Reshaping a nanobody against an ACB domain-containing protein

The starting design is a nanobody that sits against a largely helical surface of an ACB domain-containing protein from Opisthokonta. Every structure and binding outcome here is computed, not measured.

Target sequence: MSKADFDQAAADVKNLSKKPSDDELLKLYGLFKQATVGENNTSKPGMLDLKGKAKWEAWNKNKGTSQGDAQQQYINFVRQLQS

Starting design: EVQLVESGGGVVQPGGSLRLSCAASGFTFSWLVSYWYRQAAGIERELIASIMSPDTKAYVDSVKGRFTISRDNSENTMYLQMNSLRAEDTGLYYCAKYKLAIGYDPSVPFEDYDVWGQGTLVTVSS

Co-folded model of the target and the binder:
């Protein structure tokens, strides 16, 4: 039943009382991509595209995690940020 | 409030060195990318160096081997060491920081943008 909870967590992240750090935002990004798209099978961005590399690496950290598990991890992390 | 302030610019002879600083307030330099850009008169800003946490760096060919980007997290400051300066290095030097933010639209959950400093002038002349 994490799908409905996942959708709620994605909405709740906009109402966090504390602004997430850059590291927390990258973690949210990576989990969101794993949860909605699945495993990162894209090529690593080129040398000068470090914005793309930061996001790519955040997503790639979740390699091996199922979409369902990524949804649950996203939910758990948003709840942690809410506390 | 996120702010970046550059310093260290000045007038230097060809072959000389300068060290530019970019002090951050309102955030900590972190996993996201930070940059140095420069702008010569009549030309658009060009990216010259970038750094991502951990210590991953990139340079354009025109500055490779002469310029070094670095970051000191304890001072919350990014640096650009410029050696073997040439007349074509003259320009206004900007630091910038990539920011990731939560998007307003549920279908576009993340937004990204850059925070810019005001620039520090480097003049290389005899």
């Amino acid at each position: 039943m994490s799908k409905a909870d996942f959708d709620q967590a994605a909405a709740d992240v906009k109402n966090l009382s504390k602004k997430p750090s850059d590291d927390e935002l990258l973690k949210l990004y990576g989990l969101f991509k794993q949860a909605t798209v699945g495993e990162n099978n894209t090529s690593k961005p080129g040398m000068l595209d470090l914005k793309g590399k930061a996001k790519w690496e955040a997503w790639n950290k979740n390699k091996g995690t199922s979409q369902g598990d990524a949804q649950q991890q996203y939910i758990n992390f948003v709840r942690q940020l809410q506390s | 409030e996120v702010q970046l302030v550059e310093s260290g610019g000045g007038v230097v002879q060809p072959g000389g060195s300068l060290r530019l600083s970019c002090a951050a307030s309102g955030f900590t330099f972190s996993w996201l990318v930070s940059y140095w850009y420069r702008q010569a008169a009549g030309i658009e800003r060009e990216l010259i160096a970038s750094i991502m946490s951990p210590d991953t760096k990139a340079y354009v060919d025109s500055v490779k081997g002469r310029f070094t980007i670095s970051r000191d997290n304890s001072e919350n400051t990014m640096y650009l060491q410029m050696n073997s300066l040439r007349a074509e290095d003259t320009g206004l030097y900007y630091c910038a920081k990539y920011k990731l933010a939560i998007g307003y639209d549920p279908s576009v959950p993340f937004e990204d943008y850059d925070v810019w400093g005001q620039g520090t002038l480097v003049t290389v002349s005899s």

Numbering is sequential along each chain, not by an antibody scheme, and residues are the binder's unless marked as the target's. In CDR3, Leu100, Ile102, Pro109 and Phe110 cover a hydrophobic patch that includes target Leu25, Leu28, Tyr29 and Phe32. Lys97 and Lys99 form salt bridges with target Asp22, while Asp112 and Asp114 pair with target Lys55 and Lys51. CDR1 adds a hydrogen bond from Ser30 to target Asp22, and CDR2 rests on target Lys53 and Ala54. This is our first reference, the running best from which each variant is made.

1. Is the interaction likely to be reinforced by Ile51Lys/Met52Arg/Tyr98Gln/Asp112Gln? Result: No, likely undermined severely. In the reference, Met52, Tyr98 and Asp112 each meet a target lysine, and Ile51 grazes target Leu50. Adding positive charges and removing a salt bridge plausibly suits this basic surface poorly, though the variant cannot be placed reliably.

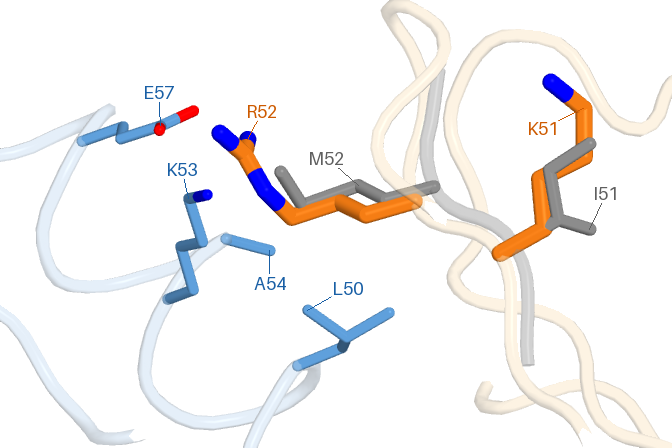
Met52Arg and Ile51Lys, laid onto the earlier pose near target Leu50, Lys53 and Ala54, with old side chains gray, new ones orange and target residues blue. Each close-up shows one of several predicted models, with close polar atoms joined by dashes; the text follows the consensus of the predictions, so the two can differ.

2. Can you tell me whether Ser30Lys/Ala101Leu affects binding? Result: It doesn't appear to in the model, so the reference stays. Ser30's hydrogen bond to target Asp22 disappears, as does Ala101's faint contact with target Leu25. Neither seems essential.

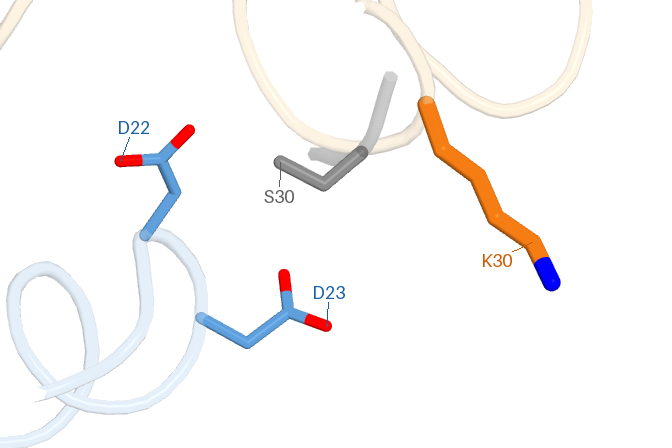
Ser30Lys with target Asp22 and Asp23.

3. Is binding impaired by Gly103Ile/Tyr104Phe/Pro109Leu/Phe110Ile? Result: Yes, it is predicted to be greatly impaired. Gly103 and Tyr104 only brush target Lys14, whereas Pro109 and Phe110 lie on the hydrophobic patch. Losing the Phe110 ring is a reasonable suspect, but four swaps and an uncertain pose prevent a verdict.

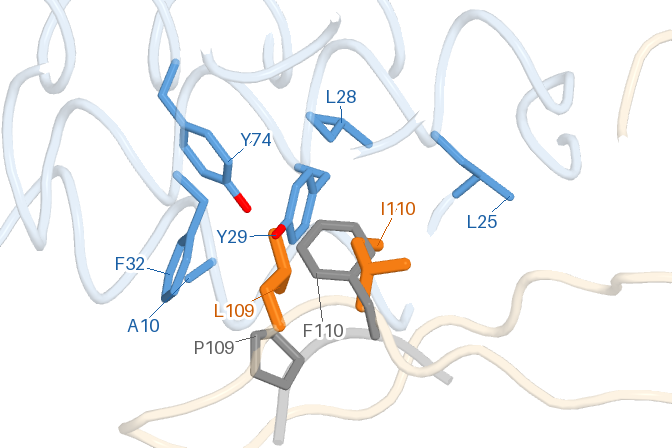
Phe110Ile and Pro109Leu with target Leu28, Tyr29 and Phe32.

4. Would Ser30His/Ser50Leu make the binder better? Result: Probably not; predicted binding looks unchanged, and neither swap is kept. The new leucine rests against target Leu50, which serine hardly reaches, but histidine gives up the hydrogen bond to target Asp22. The effects may cancel, or both may be small.

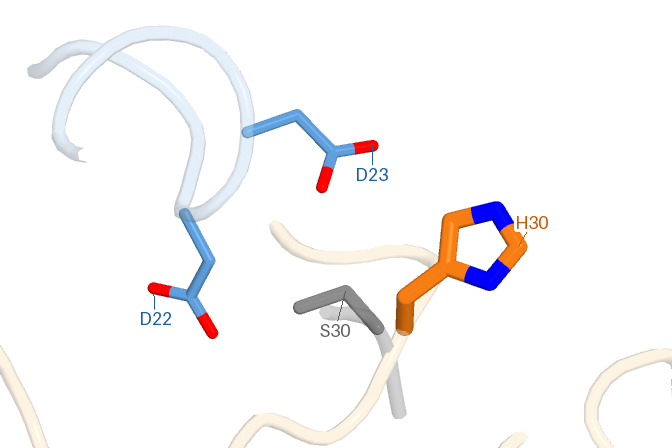
Ser30His with target Asp22 and Asp23.

5. Is Lys99Asp/Pro106Lys likely to reinforce the interaction? Result: No, it likely undermines it. No dependable pose emerges, so consider the reference: Lys99 sits near target Lys19 but pairs with target Asp22. Aspartate could relieve one repulsion only to create another, while lysine at 106 could repel target Lys14.

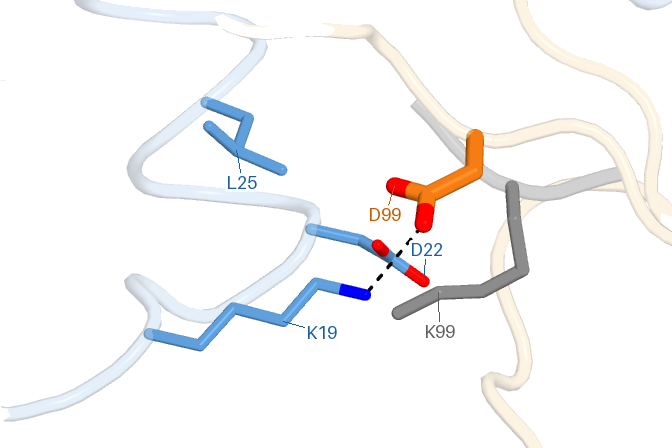
Lys99Asp with target Lys19 and Asp22.

6. Does Gly103Leu/Phe110Ser affect how the binder binds? Result: It seems to: computed binding weakens. Small, polar serine can hardly replace a ring spanning target Leu28, Tyr29 and Phe32. The variant's placement is unclear, however, and added bulk at 103, beside target Lys14, may also matter.

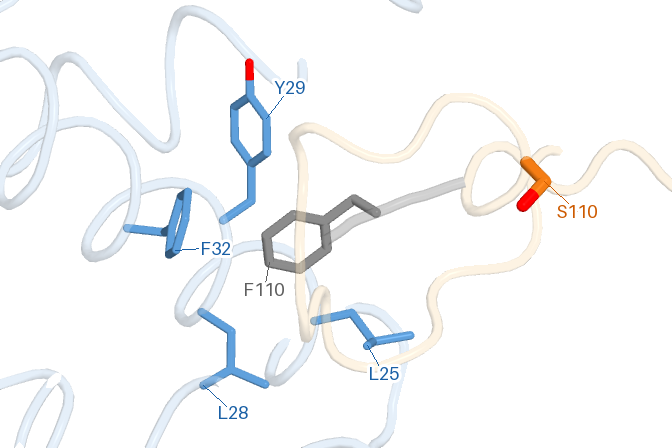
Phe110Ser, laid onto the earlier pose, with target Leu28, Tyr29 and Phe32.

7. Is binding impaired by Ser50Lys/Val108Lys? Result: Not at all; it is predicted to be enhanced, and this variant becomes the reference. Lys50 lies against target Leu50, presumably using its long hydrocarbon stem, and Met52 now meets that leucine too. Position 108 makes no lasting contact before or after, but we cannot separate the two swaps.

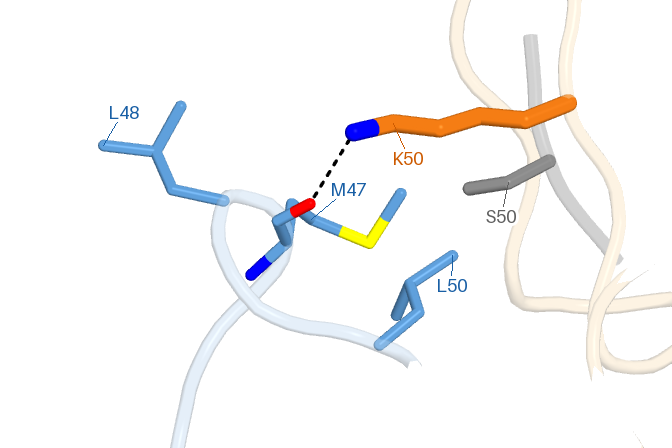
Ser50Lys with target Met47, Leu48 and Leu50.

8. Would Phe29Tyr/Lys50Leu/Tyr104Glu/Phe110Leu make the binder better? Result: Probably not; it looks worse in the model. Contacts at 29, 50 and 104 change little. Leu110 touches target Leu25 and Tyr29 but releases target Leu28 and Phe32, suggesting poorer coverage of the patch. Lys97's salt bridge and some Met52 packing also vanish.

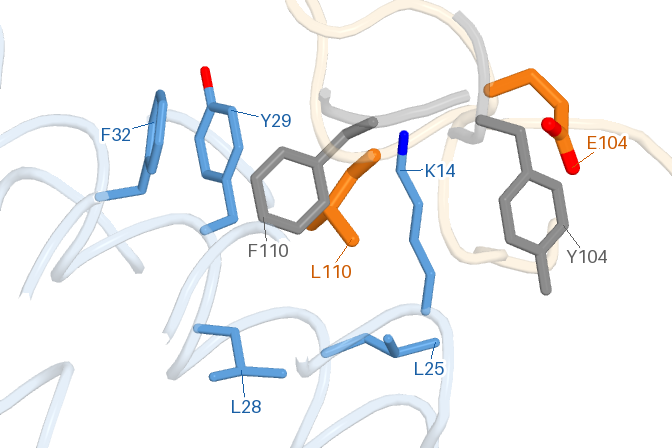
Phe110Leu and Tyr104Glu with target Lys14, Leu25, Tyr29 and Phe32.

9. Is the interaction likely to be reinforced by Thr28Asn/Ser30Asn/Lys50Val/Phe110Ile? Result: No, likely undermined. Val50 still meets target Leu50, but the asparagines lose contact with target Ser21 and Asp22, and Ile110 falls short of target Phe32. Either region could account for the decline.

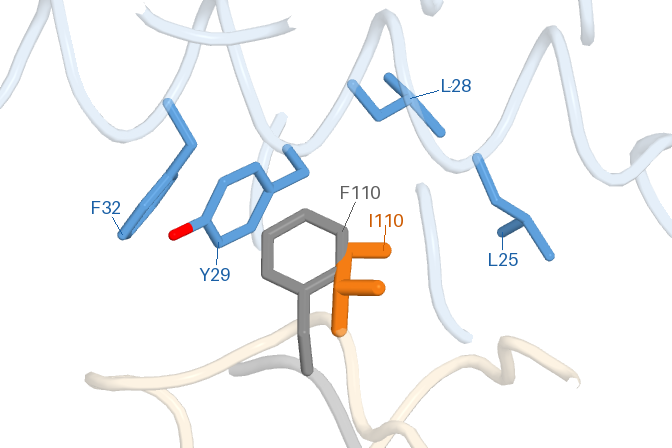
Phe110Ile with target Leu28, Tyr29 and Phe32.

10. Can you tell me whether Ser30Asp/Tyr104Ser affects binding? Result: It seems to: modelled binding weakens. Asp30 replaces a hydrogen bond to target Asp22 with a like charge. Since losing that bond is tolerated earlier, repulsion is the likelier cost. Ser104, still skimming target Lys14, may contribute, and Met52 slips off target Leu50.

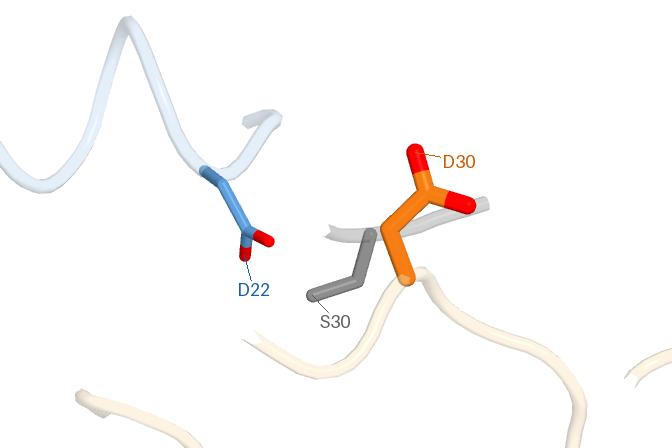
Ser30Asp with target Asp22, the old binder laid onto the new pose.

11. Is binding impaired by Lys50Ser/Tyr104Lys? Result: No, it is predicted to be preserved, and the reference stands. Serine keeps the contact with target Leu50, so lysine seems dispensable at 50, and position 104 still only grazes target Lys14. Ala58 and Gly103 gain contacts, while Met52 leaves target Lys53.

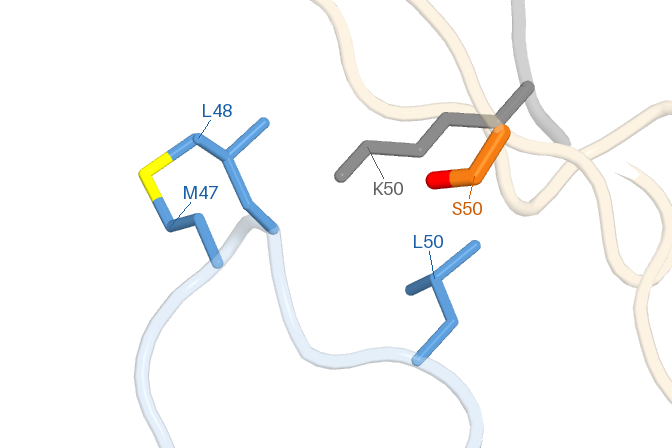
Lys50Ser with target Met47, Leu48 and Leu50.

12. Would Phe29Gly/Met52Leu/Pro109Val/Asp114Ile make the binder better? Result: Probably not; the prediction looks far worse. Isoleucine cannot keep Asp114's salt bridge to target Lys51, and glycine may loosen CDR1, although Phe29 has no stable target contact. Two packing residues, Met52 and Pro109, change too, and no trustworthy pose helps divide the blame.

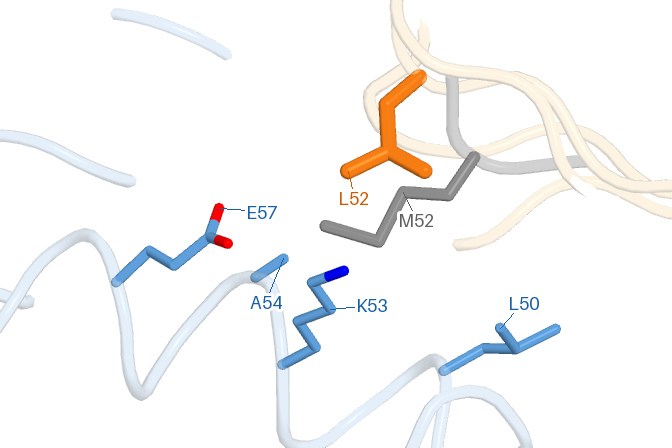
Met52Leu with target Leu50, Lys53 and Ala54.

13. Is Tyr104Trp/Pro109Arg likely to reinforce the interaction? Result: No, it likely undermines it badly. Compact Pro109 sits on target Phe32, where long, charged arginine may fit poorly. Tryptophan also adds bulk near target Lys14. With the pose unresolved, both explanations remain inferences.

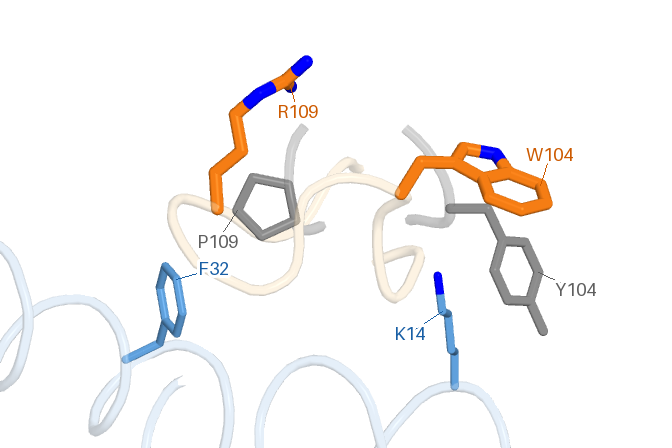
Tyr104Trp and Pro109Arg with target Lys14 and Phe32.

14. Does Tyr98Asp/Ile102Tyr affect how the binder binds? Result: It seems to: predicted binding weakens sharply. Ile102 nestles among target Val13, Lys14 and Leu25, where tyrosine may be too large. Aspartate at 98 might attract target Lys51 but removes the ring lying against it. The variant settles into no convincing arrangement to test either idea.

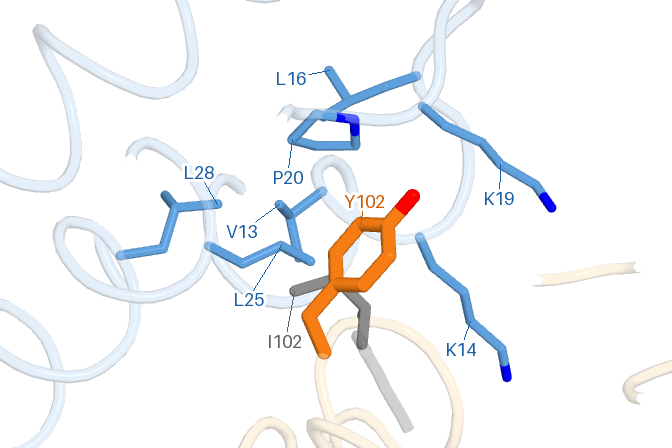
Ile102Tyr with target Val13, Lys14 and Leu25.

15. Is binding impaired by Lys50Ser/Asp55Gly/Pro106Glu/Pro109Val? Result: Not at all; it is computed to be enhanced, and all four swaps enter the reference. Ser50 still meets target Leu50 and now hydrogen-bonds to the backbone of target Leu48, against which binder Leu47 and Ala58 also settle. Val109 keeps the contact with target Phe32, and Gly103 gains a backbone hydrogen bond to target Lys14. Positions 55 and 106 remain without steady contacts. The gains apparently outweigh losing Lys97's salt bridge and Met52's contact with target Lys53, though no single swap earns the credit.

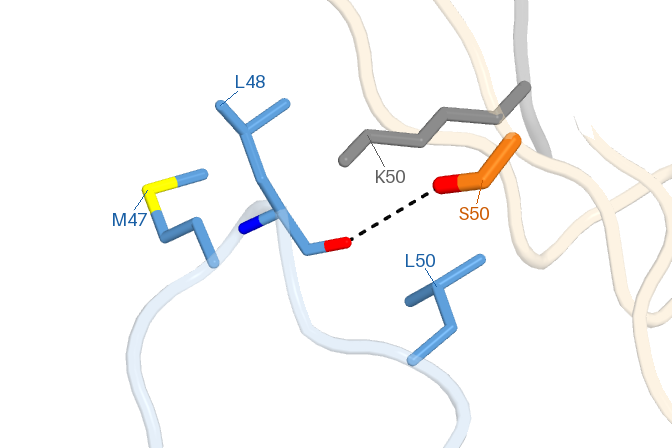
Lys50Ser with target Met47, Leu48 and Leu50.

16. Would Phe27Ile/Ser30Pro/Tyr104Gln/Lys108Gln make the binder better? Result: Probably not; modelled binding looks worse. Gln108 keeps the backbone hydrogen bond that Lys108 now makes to target Lys14, Gln104 drifts from that residue, and position 27 remains off the interface. Proline loses the hydrogen bond to target Asp22 and may distort CDR1. Leu47 and Ser50 also release target Leu48, another possible cost.

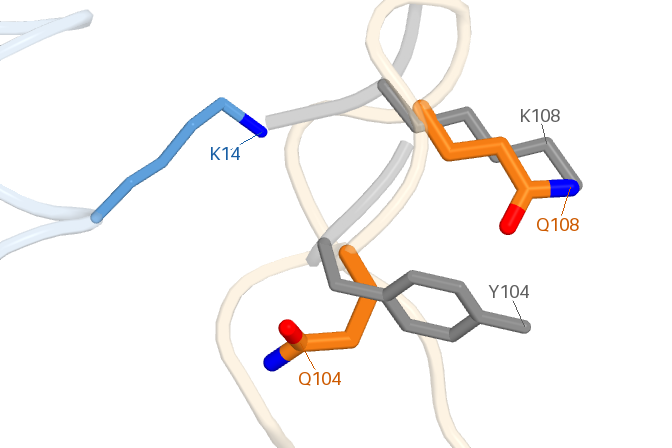
Lys108Gln and Tyr104Gln with target Lys14.

17. Is the interaction likely to be reinforced by Met52Leu/Asp105Ser? Result: Yes, likely reinforced, and both swaps are kept. The contacts do not explain why. Leu52 only brushes target Leu50, whereas methionine lies against both it and target Ala54. Ser105 retains a backbone hydrogen bond to target Lys14, and Asp112 stops touching target Lys51.

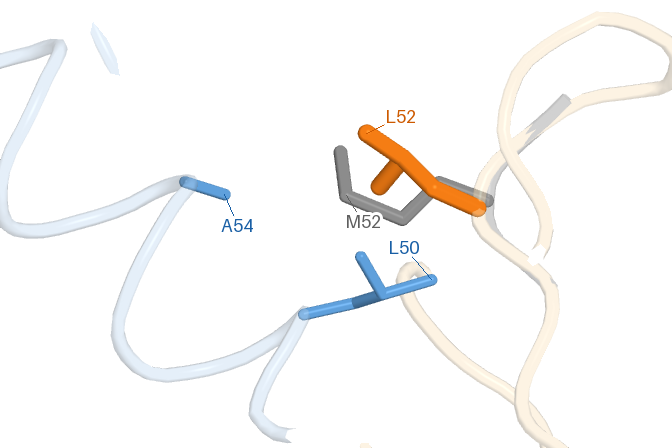
Met52Leu with target Leu50 and Ala54.

This last variant is the best overall, differing from the start by Met52Leu/Asp55Gly/Asp105Ser/Pro106Glu/Val108Lys/Pro109Val. It is predicted to bind far better than the starting design, with moderate confidence in the modelled interface.

Final design: EVQLVESGGGVVQPGGSLRLSCAASGFTFSWLVSYWYRQAAGIERELIASILSPGTKAYVDSVKGRFTISRDNSENTMYLQMNSLRAEDTGLYYCAKYKLAIGYSESKVFEDYDVWGQGTLVTVSS

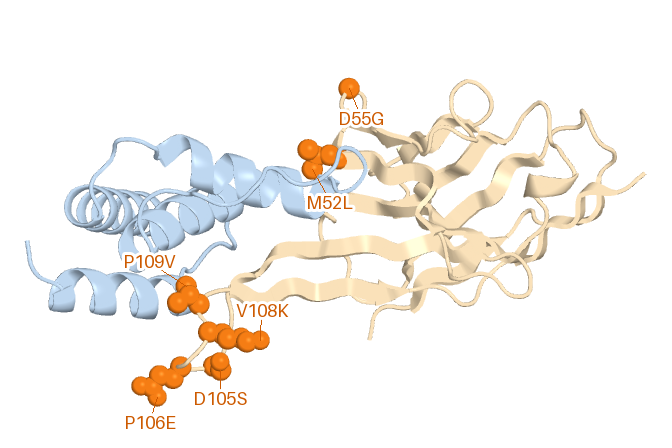
The final complex, with the target pale blue, the binder pale orange and side chains that differ from the start as orange spheres.

What, then, does this target want? The predictions favor nonpolar CDR3 side chains over its helical patch: Leu100 and Ile102 around target Leu25, compact valine or proline at 109 on target Phe32, and Phe110 across target Leu28, Tyr29 and Phe32. Every variant replacing Phe110 fares worse, though always alongside other swaps.

Around that core, the favored designs keep complementary charges: Lys99 for target Asp22, Asp112 for target Lys55, and Asp114 for target Lys51, which also supports the binder's Tyr98 ring. Backbone hydrogen bonds from 103, 105 and 108 hold target Lys14, while the binder's Leu47, Ser50 and Ala58 engage target Leu48 and Leu50.

The predictions, all drawn from combined swaps, argue against breaking those salt bridges, placing acids beside target Asp22, or adding positive charge at binder positions 51 and 52. They also caution against bulkier side chains at 102 and 103, and arginine at 109.